# Nanobody mutations at a basic surface of a YlxR protein

An arginine on a helix of the YlxR domain-containing protein from [Eubacterium] brachy meets two loops and the framework of the starting nanobody. Around it lie other basic side chains, cysteines and a strand bearing an isoleucine.

Target sequence: MTRRNKTPYPMRKCVGCNISKNKEELFRISCHNDEIKVDIDGKAMGRGVYLCKNEQCLDRAVKRKSFYRAYGKQLPEKEENWLREKIRKEKNE

Starting nanobody: QVQLVESGGGLVQAGGSLRLSCAASGSILKNSLAGWYRQAPGKQRELVAAINSLGDTNYADSVKGRFTLSRDNAKNTVYLQMNSLKPEDTAVYYCNVFSGTDYWGQGTQVTVSS

Predicted starting complex, target first:
Amino acid sequence: MTRRNKTPYPMRKCVGCNISKNKEELFRISCHNDEIKVDIDGKAMGRGVYLCKNEQCLDRAVKRKSFYRAYGKQLPEKEENWLREKIRKEKNE
Amino acid sequence: QVQLVESGGGLVQAGGSLRLSCAASGSILKNSLAGWYRQAPGKQRELVAAINSLGDTNYADSVKGRFTLSRDNAKNTVYLQMNSLKPEDTAVYYCNVFSGTDYWGQGTQVTVSS
Repeated sequence: MTRRNKTPYPMRKCVGCNISKNKEELFRISCHNDEIKVDIDGKAMGRGVYLCKNEQCLDRAVKRKSFYRAYGKQLPEKEENWLREKIRKEKNE
Repeated sequence: QVQLVESGGGLVQAGGSLRLSCAASGSILKNSLAGWYRQAPGKQRELVAAINSLGDTNYADSVKGRFTLSRDNAKNTVYLQMNSLKPEDTAVYYCNVFSGTDYWGQGTQVTVSS
């Protein structure tokens, strides 16, 4: 009987729901030089914060000030809008 | 307009079990984030267990292996099964459901005597 590793990729905790998932299932947000950005290619410098790719987790993270706790400031509106549009586009595809 | 009704708390001896229930008055549990928090006297409210709409869970280290969180979307209810209870589990337990905004129950007291 063979026992398999169930998680072939690194796990990260979503700040919206507090549940750990494969990193591939999550957006990464980073903060470097006091600038918060969505890290599209995984190469951005700075401490990462991770979110599930759904609006409930984004909304809860914003409502509970999870980015403020992590970075000392809120997720900027531009990045929030980008994330929301990406979620909605992928849901419709 | 949405109300959360908690039940199942009470007094229990160390080593015992309790099952907390949280019934929502509306059909909000589908696609929601749900969980239980607790607050002991003089302490801050802490997350005990969280569950997402897919049934994935996370637990505070202090309760792992002893508590089990589940959801029944047909009954619009979340459950916290609490086993091997310890006096340090004594607290007011609050149900939380997030669906666009946070909804909180009024709390149910759990008291574990030694």

Every structure and binding outcome here comes from computational prediction, not measurement. Numbering is sequential along each chain. Mutations are always in the binder, and each mutant is built on and compared with the reference, the best design so far.

## 1. T57I/S99D

T57 in CDR2 grazes target I19, and S99 in CDR3 grazes target Q56. Predicted affinity decreases. The mutant has no reliable pose, which such marginal contacts do not explain.

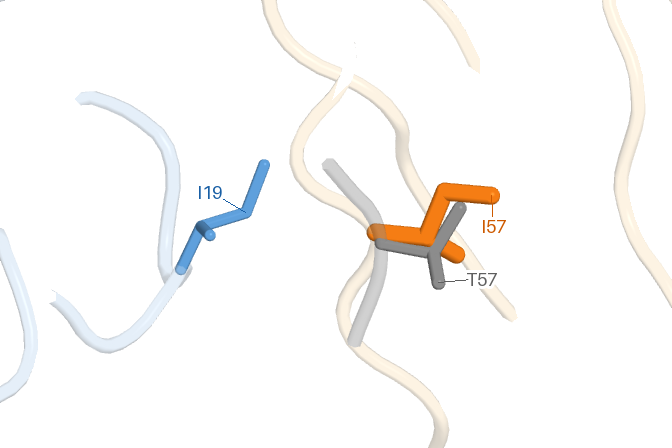
T57I beside target I19, overlaid on the reference pose, with the old side chain gray, the new one orange and target residues blue. Each close-up shows one of several predicted models, with close polar atoms joined by dashes; the text follows the consensus of the predictions, so the two can differ.

## 2. A50W/T57W

Both CDR2 residues lightly touch target I19, and A50 also brushes C17. The mutant is predicted to bind worse. Its placement is uncertain, perhaps because two tryptophans crowd this part of the interface.

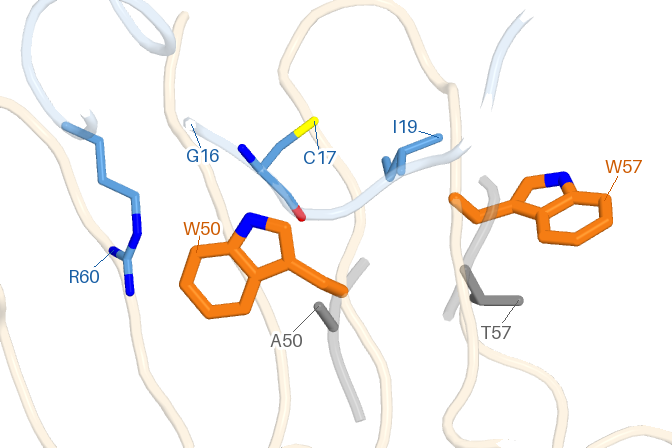
A50W/T57W with target G16, C17, I19 and R60.

## 3. D56E/D102R

D56 in CDR2 rests on target I19 and forms a salt bridge with K21, while D102 in CDR3 pairs with target R64. Predicted affinity decreases sharply. No dependable pose emerges, probably because the new arginine faces positive target charge, although D56E may contribute.

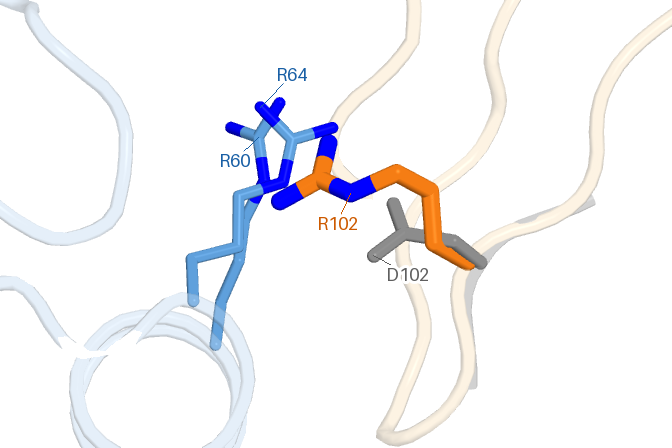
D102R near target R60 and R64, overlaid on the reference pose.

## 4. L54E/T101D

L54 in CDR2 and T101 in CDR3 just reach target K21 and K63, respectively. The modelled interface improves, and this mutant becomes the reference. Each new carboxylate forms a salt bridge with its neighboring lysine. Charge pairing likely explains the gain, though neither mutation can be credited alone.

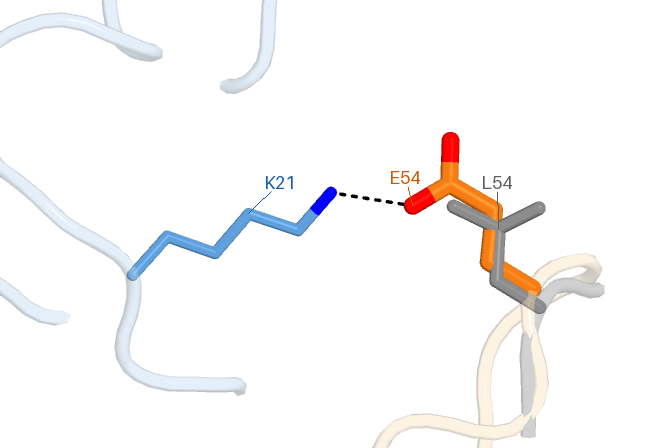
L54E with target K21.

## 5. L33I/D56V

L33 in CDR1 nestles among target C17, Q56, C57 and R60, while D56 contacts target I19 and K21. The pair is computed to be unfavorable. I33 keeps the same partners, but V56 loses the salt bridge and most contact with I19. That loss probably outweighs new packing by binder N52 and S53.

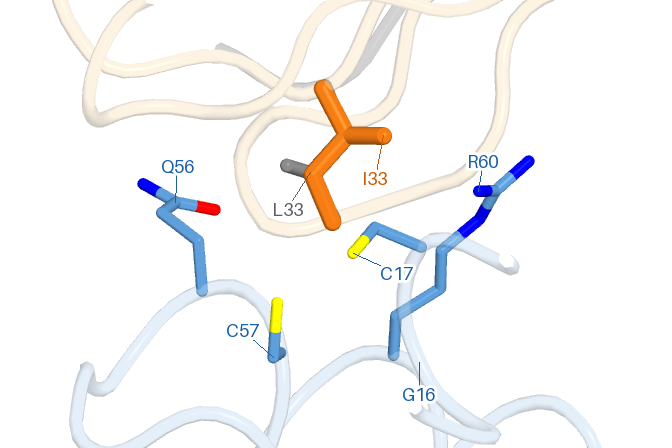
L33I among target C17, Q56, C57 and R60.

## 6. N31Y/S32M

In CDR1, the N31 backbone hydrogen-bonds to target Q56, which S32 skims. Predicted affinity is essentially unchanged, so the reference stays. Both contacts persist, plausibly because a backbone bond depends little on its side chain.

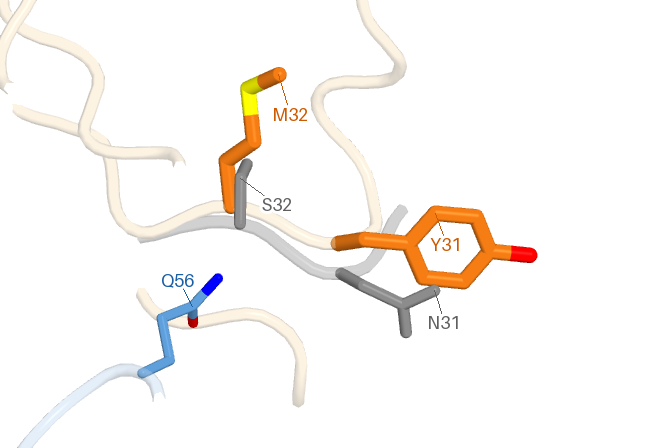
N31Y/S32M beside target Q56.

## 7. D56E/N58D/S99T

D56 contacts target I19 and K21, and S99 brushes target Q56. N58 in CDR2 lies against target N18 and I19, hydrogen-bonding to the N18 backbone. This mutant is predicted to bind better, and all three mutations carry forward.

E56 keeps its partners despite approaching the like charge of target E25, and T99 makes no lasting contact. D58 stays on I19 but now bonds to the target S20 backbone. That bond, or added negative charge near a basic surface, may account for the gain.

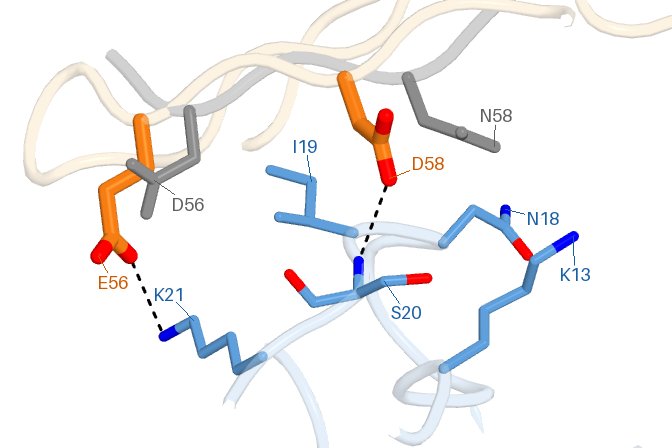
N58D and D56E along target N18, I19, S20 and K21.

## 8. D58Q/D102E

D58 engages target I19 and S20, and D102 now bridges target R60 and R64. The modelled interface deteriorates badly. Both replacements retain these contacts, while binder L33 loses target C57. The contacts hardly explain so large a drop; lost charge at 58 or strain from longer side chains may matter.

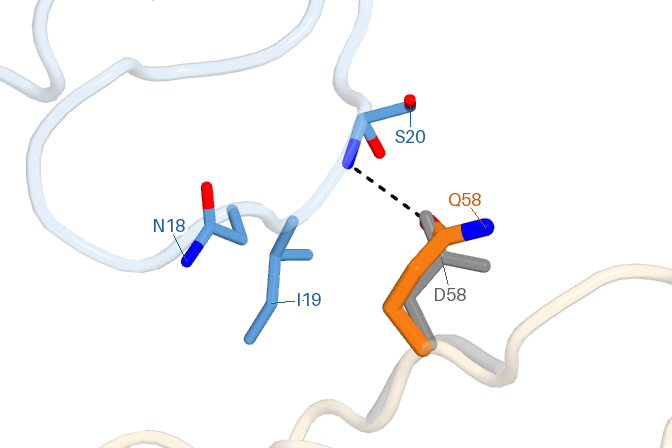
D58Q beside target N18, I19 and S20.

## 9. I51M/S53D

In CDR2, I51 marginally touches target I19, as S53 does target Q56. The mutations are computed to be about neutral and are not kept. Both positions remain peripheral. Binder L33 again loses target C57, suggesting that this loss alone costs little.

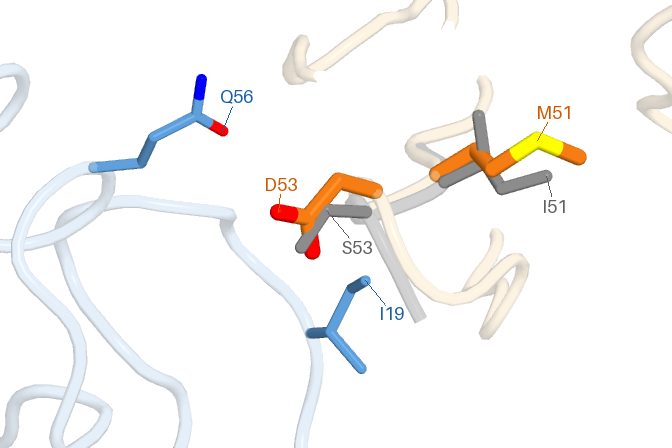
I51M/S53D with target I19 and Q56.

## 10. S32A/N52D

S32 has no persistent partner, whereas N52 in CDR2 leans on target I19. A large decrease in predicted affinity follows. The mutant cannot be placed reliably, possibly because a carboxylate beside isoleucine sheds water without gaining a charged partner.

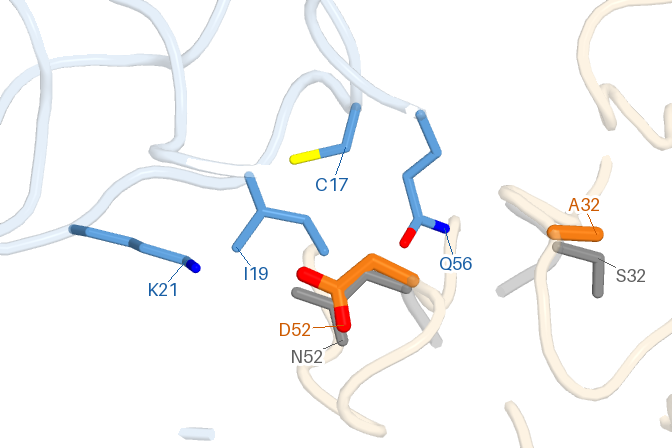
N52D and S32A near target C17, I19, K21 and Q56, overlaid on the reference pose.

## 11. D58L/F98W/D102L

D58 contacts target I19 and S20, and D102 pairs with target R60 and R64. F98 in CDR3 lies across target D59, R60 and K63. The mutant is predicted to bind far worse.

The nanobody adopts another pose, with L58 on target P10, M11 and N22, W98 on N5 through P8, and L102 on P8. Removing two acids probably weakens its match to the original site.

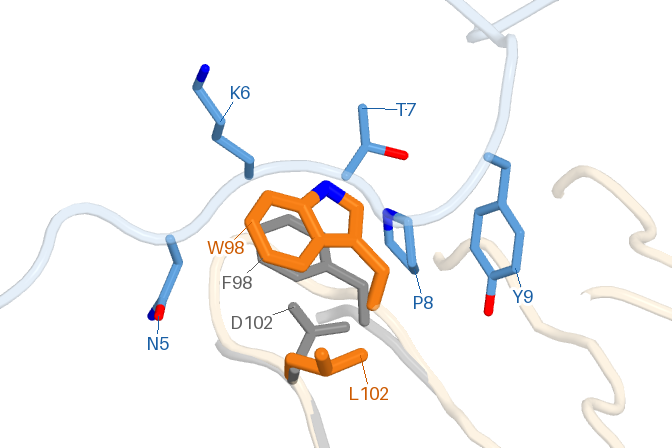
F98W/D102L near target N5 through Y9, with the old binder overlaid on the new pose.

## 12. L33I/E56D

L33 sits among target C17, Q56, C57 and R60. E56 contacts target I19 and K21, close to the acidic E25. Predicted affinity increases, making this the reference.

I33 keeps its partners, while D56 retains the salt bridge, adds packing against K21 and avoids E25. Binder A50, N52 and S53 gain packing on target I19, C17 and Q56, respectively, although binder Y37 and N96 lose hydrogen bonds to target R64. The N52 and S53 gains also appear in mutant 5, so isoleucine may seat CDR2 closer, paying off when position 56 stays acidic.

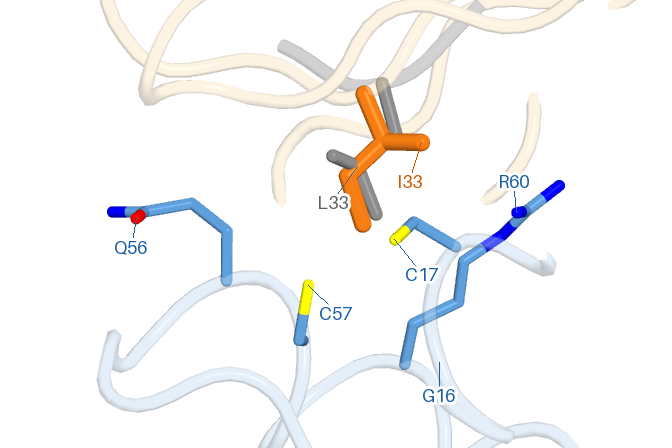
L33I surrounded by target C17, Q56, C57 and R60.

## 13. I33R/D58S/D102S

I33 fills the space by target C17 and R60, D58 holds target I19 and S20, and D102 bridges target R60 and R64. The combination is computed to be strongly unfavorable. No credible pose remains, consistent with repulsion after adding an arginine and removing two acids.

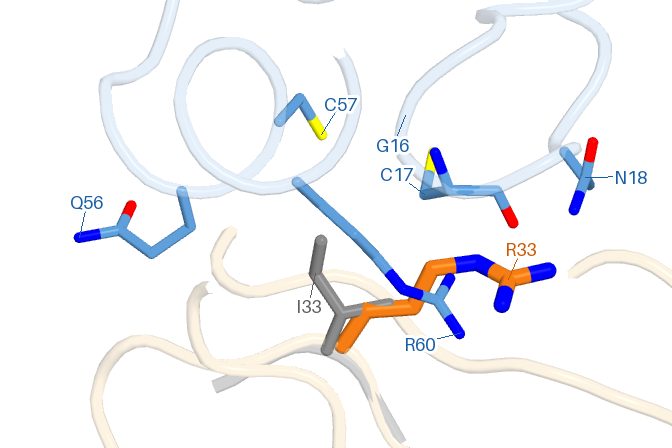
I33R near target C17, Q56, C57 and R60, overlaid on the reference pose.

## 14. I33H/F98W

I33 and F98 both rest on target R60, with I33 also against the cysteines and F98 against D59 and K63. Predicted affinity decreases steeply. W98 keeps its partners, but H33 loses R60. Binder S53 releases target Q56 and binder E54 leaves target N54, although binder N31 regains its backbone bond. The changed shapes may push CDR2 away.

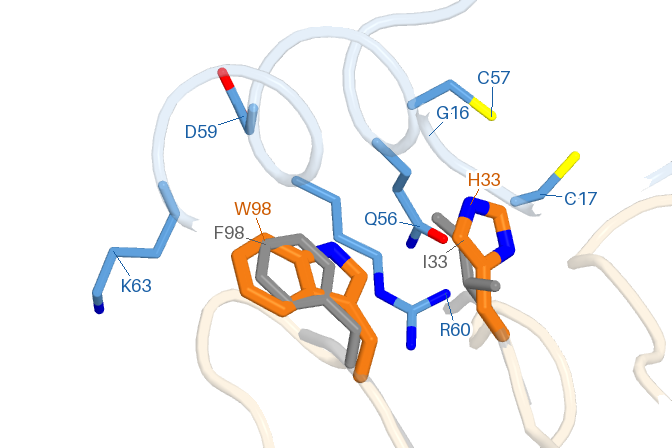
I33H/F98W with target C17, Q56, C57, D59, R60 and K63.

## 15. S53Q/T57I

S53 packs against and hydrogen-bonds to target Q56, while T57 grazes target I19. The modelled interface deteriorates. Q53 touches target N54 and Q56 without that bond, and I57 stays peripheral. Binder N31 and F98 gain contacts with Q56. The missing bond may be responsible, but so may T57I, shared with mutant 1.

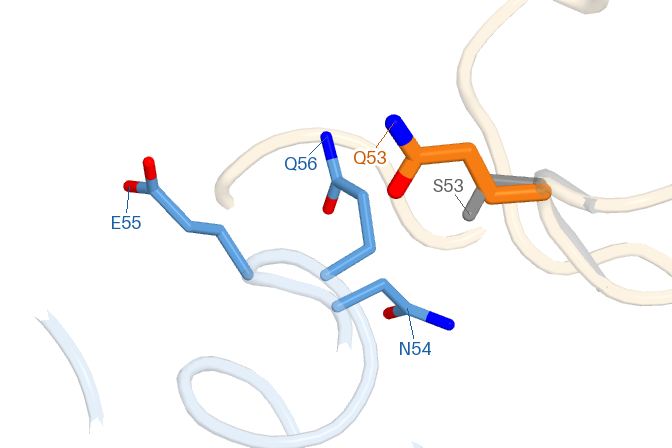
S53Q beside target N54, E55 and Q56.

## 16. I33L/G100I/D102Y

I33 contacts target C17, Q56, C57 and R60. In CDR3, G100 skims target K63 and D102 pairs with target R60 and R64. The nanobody is predicted to bind much worse. Its pose is unresolved, and losing the salt bridges is a likely cause, though replacing glycine may also distort the loop.

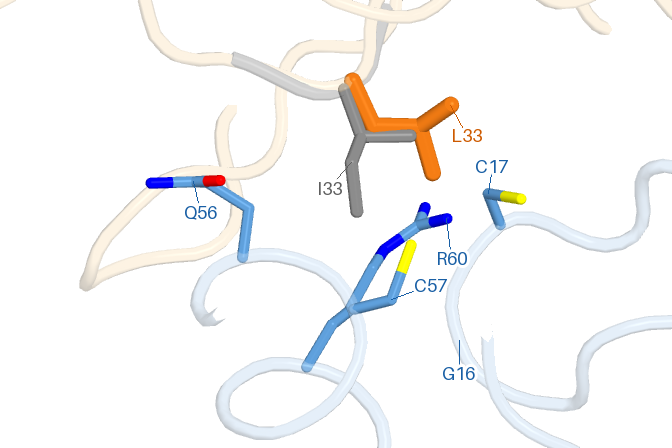
I33L near target C17, Q56, C57 and R60, overlaid on the reference pose.

## 17. I33L/E54Q/D58N

I33 touches target C17, Q56, C57 and R60; E54 engages target K21 and N54; D58 holds target I19 and S20. The computed effect is highly unfavorable. L33 misses C57, Q54 loses the salt bridge, and N58 bonds to the target N18 backbone instead.

The packing gained by binder A50, N52 and S53 disappears, and restored hydrogen bonds to target Q56 and R64 do not compensate. Charge and branching appear to matter even when size is preserved.

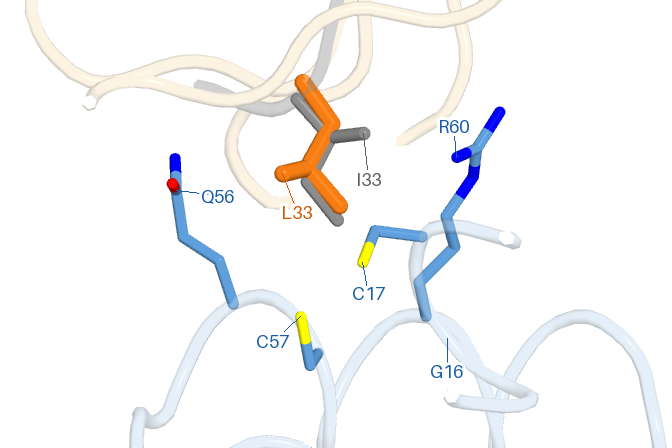
I33L with target C17, Q56, C57 and R60.

## What this target wants

The best design is mutant 12, carrying L33I/L54E/N58D/S99T/T101D. It has a confidently modelled interface and is predicted to bind far better than the start.

Final sequence: QVQLVESGGGLVQAGGSLRLSCAASGSILKNSIAGWYRQAPGKQRELVAAINSEGDTDYADSVKGRFTLSRDNAKNTVYLQMNSLKPEDTAVYYCNVFTGDDYWGQGTQVTVSS

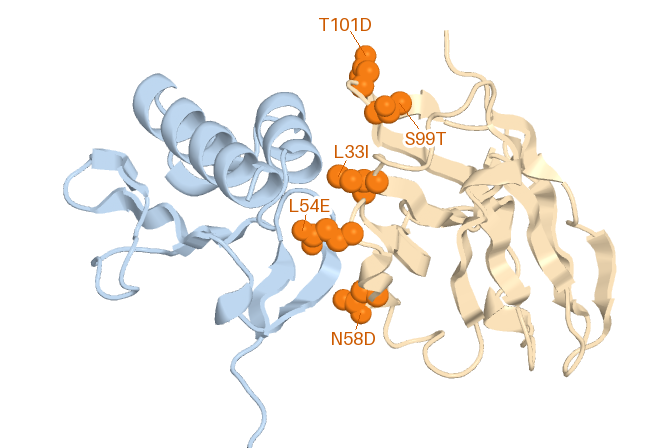
The final complex, with the target pale blue, the binder pale orange and side chains that differ from the start as orange spheres.

The predictions favor compact hydrophobic packing flanked by acids. Binder I33 fits against target C17, Q56, C57 and R60, while binder F98 covers target D59, R60 and K63. Binder D102 pairs with target R60 and R64, and binder E54 and D56 share target K21. Binder D58 bonds to the target S20 backbone. Small, neutral binder residues complete the fit: A50 and N52 on target I19, and S53 on target Q56.

Binder D101 is retained, but its salt bridge is not among the final contacts. Binder positions 31 and 51 tolerate the substitutions tried.

The predictions argue against neutralizing the CDR2 acids, placing charge at 33 or 52, or adding bulk at 50, 57 or 98. Every mutant replacing D102, even with glutamate, is predicted to bind far worse. Because the mutations come in groups, each single-position preference remains an inference.